User: The target is the bacterial flagellar basal-body rod protein FlgC: MANKLTIFDVAGRSMAAQQVRLNTVASNLANASSVSGSPDTVYRPIKPIFETQYHDVMEKTGIATVDVTDISQSKAPPEKRYAPNHPLADKDGYIFAPPIDQNAEMIDMLETSRQYQNNIEVLSTAKTLLLKTLNVGK
The starting minibinder is: SMLDYMKEALKINLSILEAVPDSDIKQIAKIIKIVLKMILKEKNGDEDSDDKVKEISKKIDKLVDKALKEANNPDKKDKYLKKIAKIAKEAVQ

Predicted starting complex, target first:
């Protein structure tokens, strides 16, 4: 009861985590068509790394939070395509594309957007219930 | 279809834009611009959509800047955010 972790804190941290996830998926989608003449310079897709944080609050309340701790880059090799007439083609006629499944990324964008919207609705509902409780004496 | 998914993602992020704190408005607007670009390229092809995407992105950026200047006037801020939604919806129709 004396802890400071509330439904507002959990929803706020979840929204922050989902916002980072949205940003990484958006970056991947924006760069999915960016080709290069070298495998070393092609865009590499990114993913957030999430960590469940356990605090002294966790020992007292059983409540944990999820935070973004880092952004990682995919280790998947670039997609090699034969396009000898492409302005960026190397001497052997190849271009290199990010190893991104655009359909999978768009579905992830939609799912993450829905989760973020759901968190906003939870927070809005919690605020409404709090305001009704404060107005009970009227 | 993938276009239907893109349009739904746009709808959801326009709703998010109107509900987030001011510190998050630019980030959500960036997502909206990326989704709009994808929708317009899917509908019109890459070459035909580039000028349209640039025009719409500039309008959205101006409206974001105006909305952020109205931190102490929520009615005006909300009006600018709703204008972004109108521009985005018209662009994909």
């Amino acid at each position: 009861m004396a802890n400071k972790l509330t439904i507002f804190d959990v929803a706020g941290r979840s929204m922050a985590a989902q916002q980072v996830r949205l940003n990484t998926v958006a970056s991947n989608l924006a760069n999915a068509s960016s080709v290069s003449g070298s495998p070393d310079t092609v865009y590499r897709p990114i993913k957030p790394i999430f960590e469940t944080q356990y605090h002294d609050v966790m020992e007292k309340t059983g409540i944990a939070t999820v935070d973004v701790t880092d952004i990682s880059q995919s280790k998947a090799p670039p997609e090699k395509r034969y396009a000898p007439n492409h302005p960026l083609a190397d001497k052997d006629g190849y271009i290199f594309a990010p190893p991104i499944d655009q359909n999978a990324e768009m579905i992830d964008m939609l799912e993450t957007s829905r989760q973020y919207q759901n968190n906003i609705e939870v927070l809005s509902t919690a605020k409404t219930l709090l305001l009704k409780t404060l107005n009970v004496g009227k | 279809s993938m276009l239907d998914y893109m349009k739904e993602a746009l709808k959801i992020n326009l709703s998010i834009l109107e509900a987030v704190p001011d510190s998050d408005i630019k980030q959500i607007a960036k997502i909206i611009k990326i989704v709009l670009k994808m929708i317009l390229k899917e509908k019109n092809g890459d070459e035909d959509s580039d000028d349209k995407v640039k025009e719409i992105s500039k309008k959205i950026d101006k409206l974001v800047d105006k909305a952020l200047k109205e931190a102490n006037n929520p009615d005006k801020k909300d009006k600018y955010l709703k204008k972004i939604a109108k521009i985005a919806k018209e662009a994909v129709q």
Where do they meet?

Advisor: Two binder helices lie against a helical surface of FlgC, spanning Met15 to Ala30 and Gln102 to Glu121. All structures and effects here are computed, not measured by experiment.

User: Binder Ser15 hydrogen-bonds to target Gln117, Ala19 touches target Ile120, and Val35 grazes target Met109. Determine whether binding rises after p.Ser15Asp, p.Ala19Lys and p.Val35Leu.

Advisor: Yes, predicted binding rises, making this candidate the incumbent, the best design so far. Asp15 keeps the hydrogen bond despite nearing target Glu121's like charge, Lys19 meets Ile120, and Leu35 reaches target Met106. Added packing may help, but no single change can be credited.

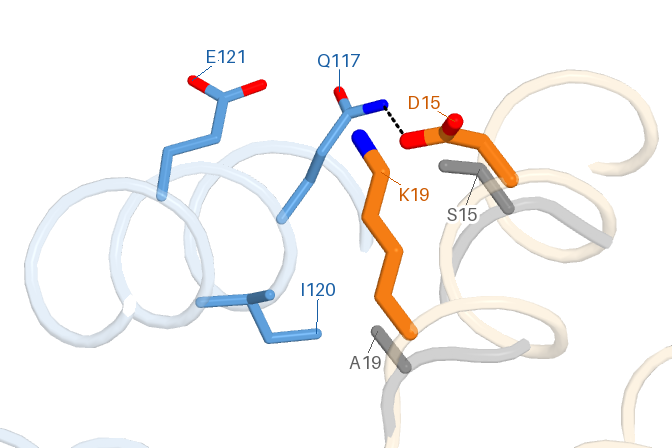
Binder p.Ala19Lys and p.Ser15Asp near target Gln117, Ile120 and Glu121, with old side chains gray, new ones orange and target residues blue. The close-ups each come from a single predicted structure, whose polar contacts are dashed; a bond that most other predictions lack is treated as absent in the text.

User: Binder Ile12 contacts target Ser113, Arg114 and Gln117, Asp24 hydrogen-bonds to target Gln19, and Ile28 touches target Tyr116. Would p.Ile12Glu, p.Asp24Glu and p.Ile28Leu raise or lower binding?

Advisor: Lower it sharply, the predictions say. The binder shifts: Glu12 only brushes Gln117, Leu28 loses steady contact, and Glu24 turns to target Met15 and Tyr116. The first helix also loses packing against target Leu110, which probably contributes.

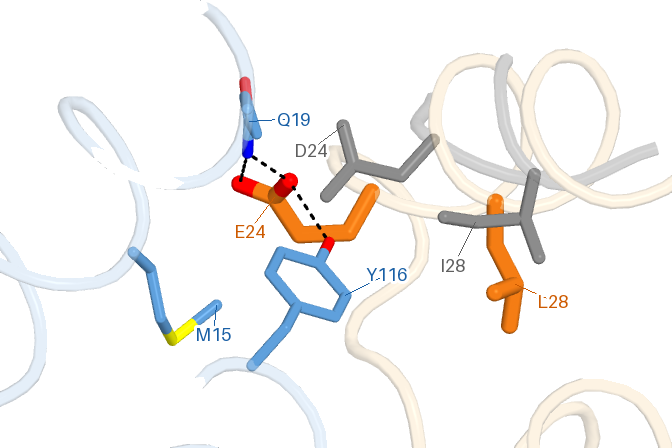
Binder p.Asp24Glu and p.Ile28Leu with target Met15, Gln19 and Tyr116.

User: Binder Met2 rests on target Asn103 and Met106. If we swap in p.Met2Asn, plus p.Ile12Tyr at the position just discussed, does the hold differ?

Advisor: Yes, the modelled hold weakens. Asn2 and Tyr12 hydrogen-bond to target Asn103 and Arg114 respectively, but binder positions 2 and 35 both leave Met106. The new bonds may not repay that hydrophobic loss.

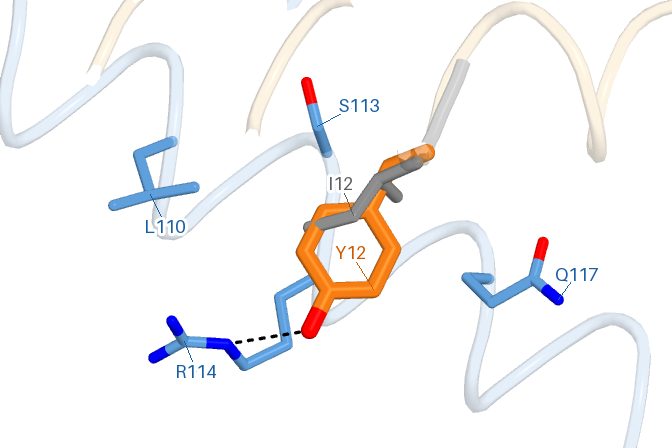
Binder p.Ile12Tyr with target Leu110, Ser113, Arg114 and Gln117.

User: Binder Ile16 contacts target Tyr116, Gln117 and Ile120; Gln27, target Gln19 and Asn23; Ile34, target Ala26 and Ala30. True or false: p.Ile16Val, p.Gln27Asp and p.Ile34Glu weaken binding.

Advisor: True, as predicted. Val16 keeps its partners, Asp27 scarcely reaches its own, and Glu34 retains only Ala30. A carboxylate plausibly suits that alanine patch poorly, though the changes are not separated.

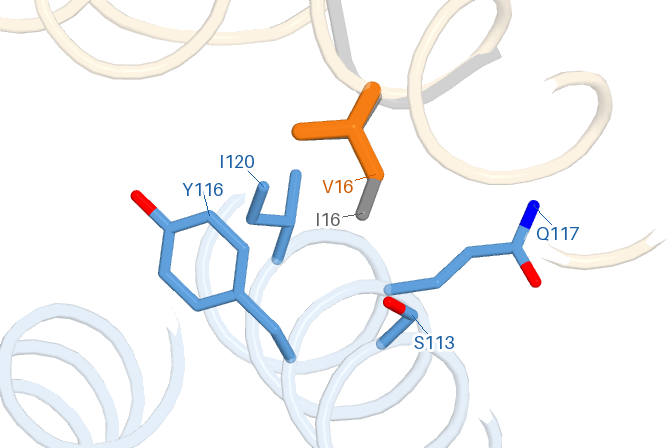
Binder p.Ile16Val with target Ser113, Tyr116, Gln117 and Ile120.

User: Binder Met2 touches target Asn103 and Met106, and Gln27 hydrogen-bonds to target Asn23. Determine whether binding rises after p.Met2Phe and p.Gln27Arg.

Advisor: No, predicted binding falls steeply. No reliable complex emerges, so there are no contacts to explain why.

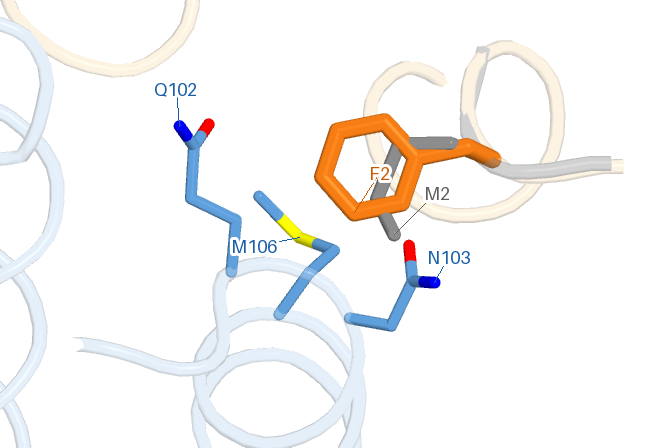
Binder p.Met2Phe with target Gln102, Asn103 and Met106.

User: Binder Ile28 leans on target Tyr116. Relative to the incumbent, would p.Ile28Arg, with p.Met2Phe again, raise or lower binding?

Advisor: It is expected to lower it greatly, again leaving the binder's placement uncertain. The shared, rigid Phe2 is a suspect, but each candidate also adds an arginine.

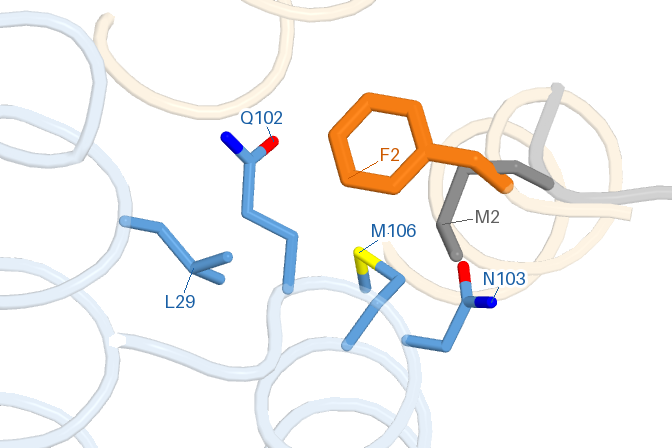
Binder p.Met2Phe, overlaid on the earlier design's pose, with target Leu29, Gln102, Asn103 and Met106.

User: Binder Glu8, Val20 and Leu35 touch target Leu110, Tyr116 and Met106 respectively. With p.Glu8Lys, p.Val20Ala and p.Leu35Ile, does the hold differ?

Advisor: Yes, it loosens in the prediction. Lys8 keeps Leu110 but approaches target Arg114, Ala20 makes only glancing contacts, and Ile35 has no steady partner. Charge repulsion and thinner packing could both matter.

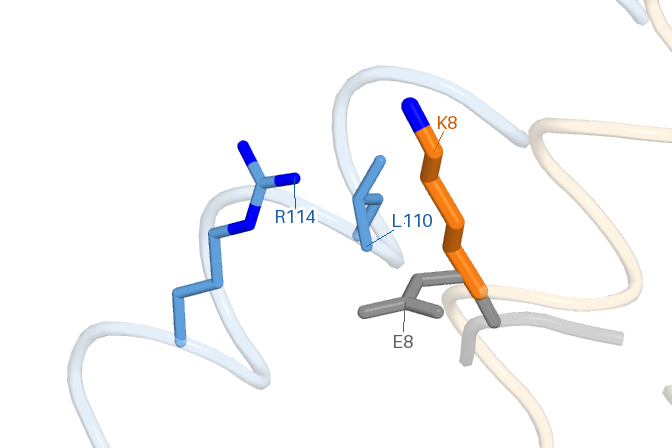
Binder p.Glu8Lys with target Leu110 and Arg114.

User: Binder Asp24 hydrogen-bonds to target Gln19. True or false: p.Asp24Thr weakens binding.

Advisor: True, computed binding is weaker. Thr24 merely skims target Gln19 and Tyr116, so the missing hydrogen bond is a likely cause.

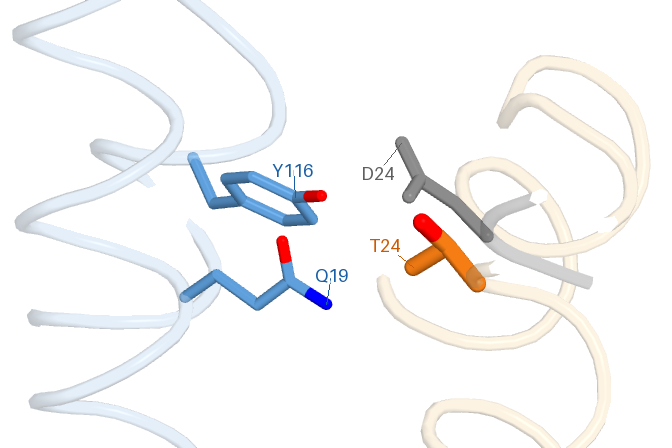
Binder p.Asp24Thr with target Gln19 and Tyr116.

User: Binder Ile31 sits against target Leu22 and Met109. Determine whether binding rises after p.Ile31Phe.

Advisor: No, predicted binding drops sharply. Phe31 keeps both partners and adds target Ala26, yet the ring is probably too bulky for this spot.

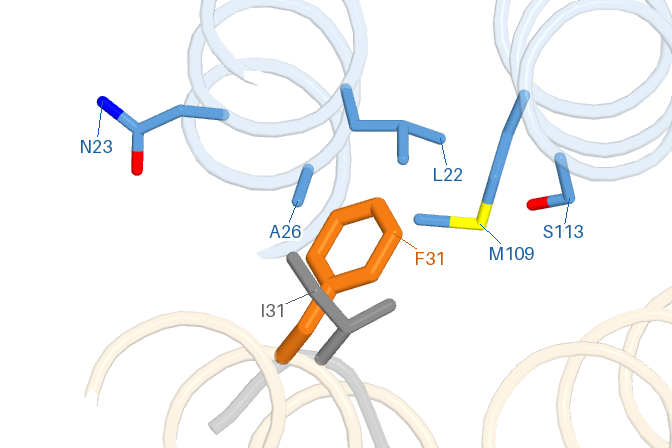
Binder p.Ile31Phe with target Leu22, Asn23, Ala26, Met109 and Ser113.

User: At that same position, would p.Ile31Val raise or lower binding?

Advisor: Raise it, the predictions suggest, and this becomes the incumbent. Val31 still contacts target Leu22 and Met109 with one carbon fewer. Together with the phenylalanine result, this implies a tight space favoring a small hydrophobic side chain.

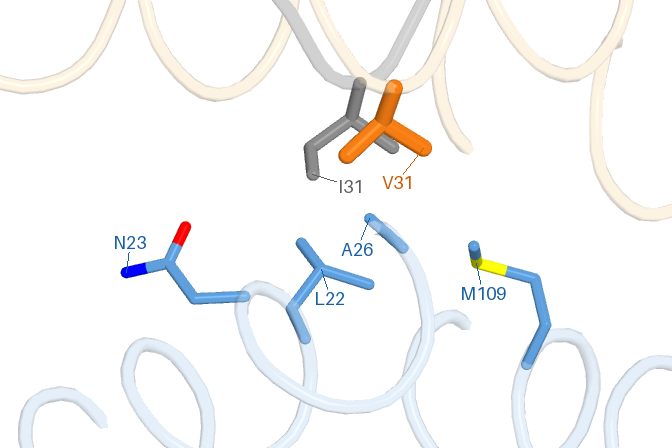
Binder p.Ile31Val with target Leu22, Asn23, Ala26 and Met109.

User: Binder Ile12 lies across target Ser113, Arg114 and Gln117. If we swap in p.Ile12Trp, does the hold differ?

Advisor: Yes, the predicted hold is far weaker, with no dependable bound arrangement. The large indole may not fit against the target helix.

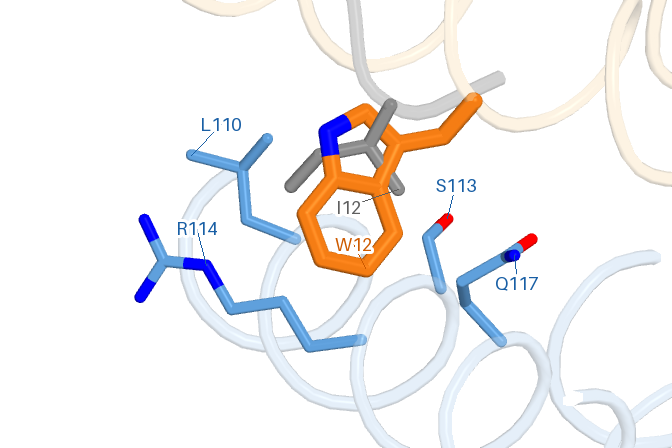
Binder p.Ile12Trp with target Leu110, Ser113, Arg114 and Gln117.

User: Binder Met6 touches target Met106. True or false: p.Met6Leu weakens binding.

Advisor: True, in the model. Leu6 still meets Met106, but binder Tyr5 loses target Leu110. Perhaps unbranched, flexible methionine lets the helix settle better.

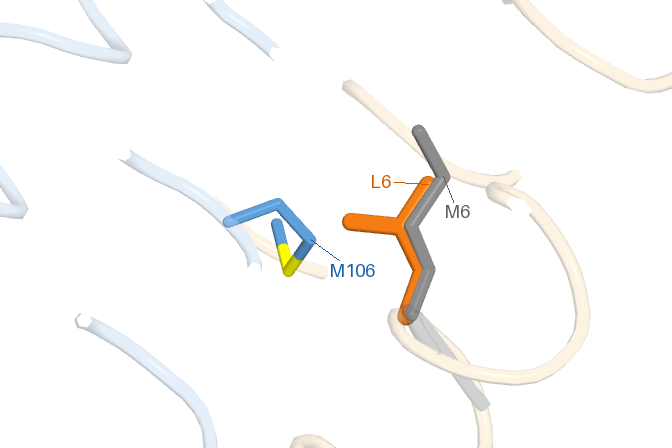
Binder p.Met6Leu with target Met106.

User: Binder Tyr5 contacts target Ile107 and Leu110, Ala9 also touches Leu110, and Asp15 hydrogen-bonds to target Gln117. Determine whether binding rises after p.Tyr5Pro, p.Ala9Ile and p.Asp15Leu.

Advisor: No, expected binding falls a long way. Ile9 adds target Met109, but Pro5 only grazes target Met106, and Leu15 cannot make the hydrogen bond. Proline may also distort the helix.

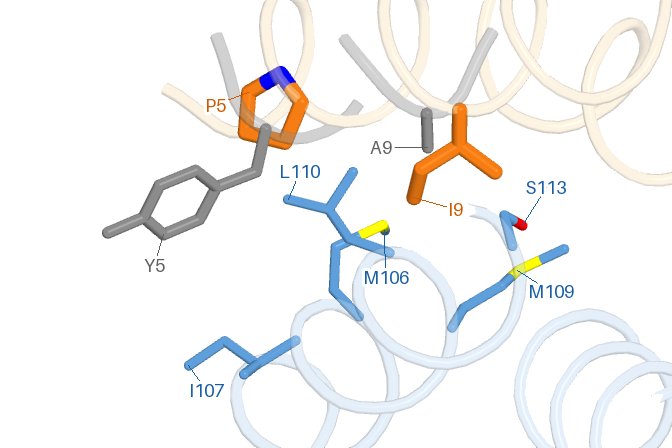
Binder p.Ala9Ile and p.Tyr5Pro with target Met106, Ile107, Met109 and Leu110.

User: Binder Ile12 spans target Ser113, Arg114 and Gln117, and Ile34 covers target Ala26 and Ala30. Would p.Ile12Val and p.Ile34Val raise or lower binding?

Advisor: Neither; predicted binding is about unchanged, so the incumbent stays. Val12 keeps all its partners, while Val34's contacts become faint. Similar branched, hydrophobic side chains seem tolerated.

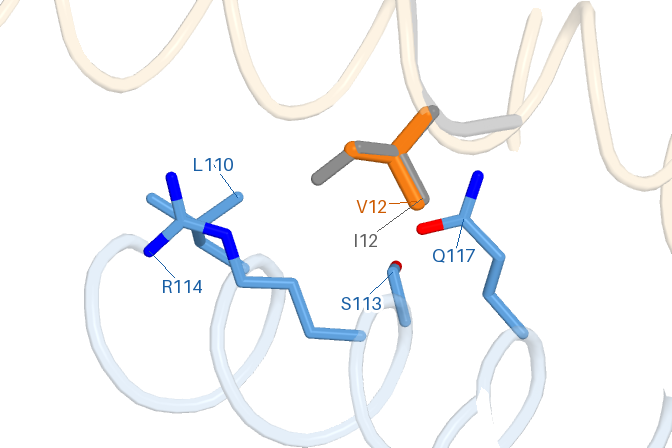
Binder p.Ile12Val with target Ser113, Arg114 and Gln117.

User: Binder Gln27 hydrogen-bonds to target Gln19's backbone and touches target Asn23, while Ile28 meets target Tyr116. With p.Gln27Asp and p.Ile28Gln, does the hold differ?

Advisor: Yes, the modelled hold improves, giving a new incumbent. Asp27 lies against Gln19 and forms a backbone hydrogen bond with Asn23. Gln28 hydrogen-bonds to Gln19 in place of binder Asp24, and binder Pro21 reaches target Met15. This polar network may fit better, though Asp27 also appears in a weaker candidate and neither change is isolated.

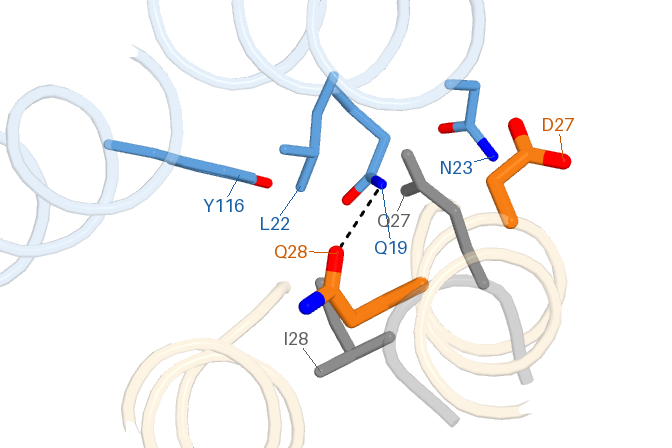
Binder p.Gln27Asp and p.Ile28Gln with target Gln19, Leu22, Asn23 and Tyr116.

User: Binder Tyr5 rests on target Leu110, and Lys30 brushes target Asn23. True or false: p.Tyr5Lys and p.Lys30Tyr weaken binding.

Advisor: False; predicted binding barely shifts, and the incumbent stays. Lys5 contacts target Ile107 and Leu110, Tyr30 meets target Ala26, and binder Glu8 forms a salt bridge with target Arg114. Small losses elsewhere may offset these gains.

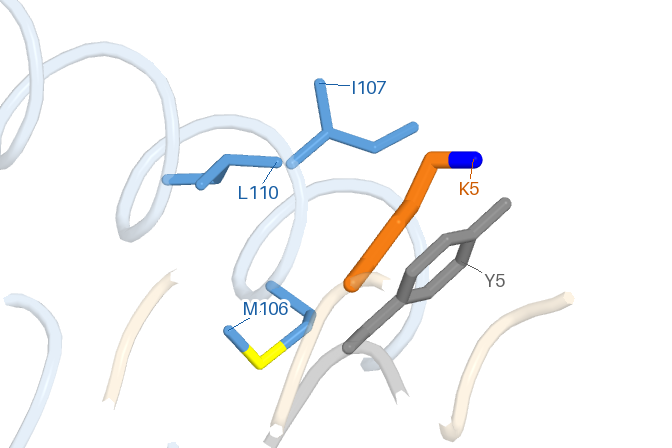
Binder p.Tyr5Lys with target Met106, Ile107 and Leu110.

User: Which design is best overall?

Advisor: The incumbent, carrying p.Ser15Asp, p.Ala19Lys, p.Gln27Asp, p.Ile28Gln, p.Ile31Val and p.Val35Leu, is predicted to bind far better than the start, with a confidently modelled interface.
Its sequence is: SMLDYMKEALKINLDILEKVPDSDIKDQAKVIKILLKMILKEKNGDEDSDDKVKEISKKIDKLVDKALKEANNPDKKDKYLKKIAKIAKEAVQ

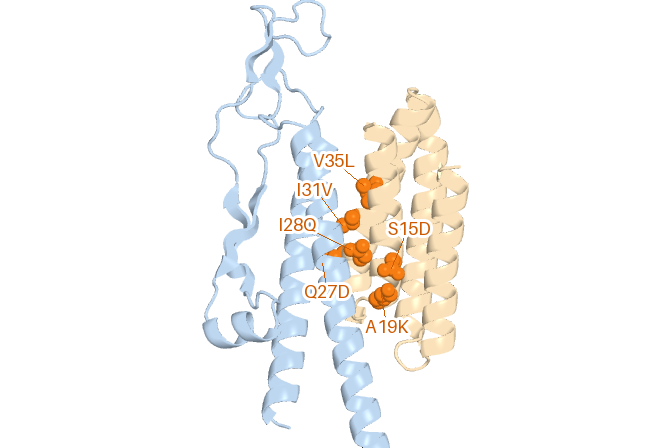
The final complex, with the target pale blue, the binder pale orange and side chains differing from the start as orange spheres.

User: What does this target want from a binder?

Advisor: The predictions favor modest hydrophobic side chains along both binder helices: methionines at 2 and 6 near target Met106, isoleucine or valine at 12 against target Ser113 to Gln117, Ile16 by target Tyr116 and Ile120, valine at 31 against target Leu22, and an aliphatic residue at 34 over target Ala26 and Ala30. Binder positions 5, 8 and 9 cover target Leu110.

They also favor polar partners: binder Asn13 and Asp15 for target Ser113 and Gln117, and Asp24, Asp27 and Gln28 around target Gln19 and Asn23.

They disfavor Trp12, Phe31, Leu6 and Thr24 in the binder, each tested alone. On evidence from combined changes only, they also argue against Phe2, Pro5, Lys8, Glu12, Tyr12 and Glu34.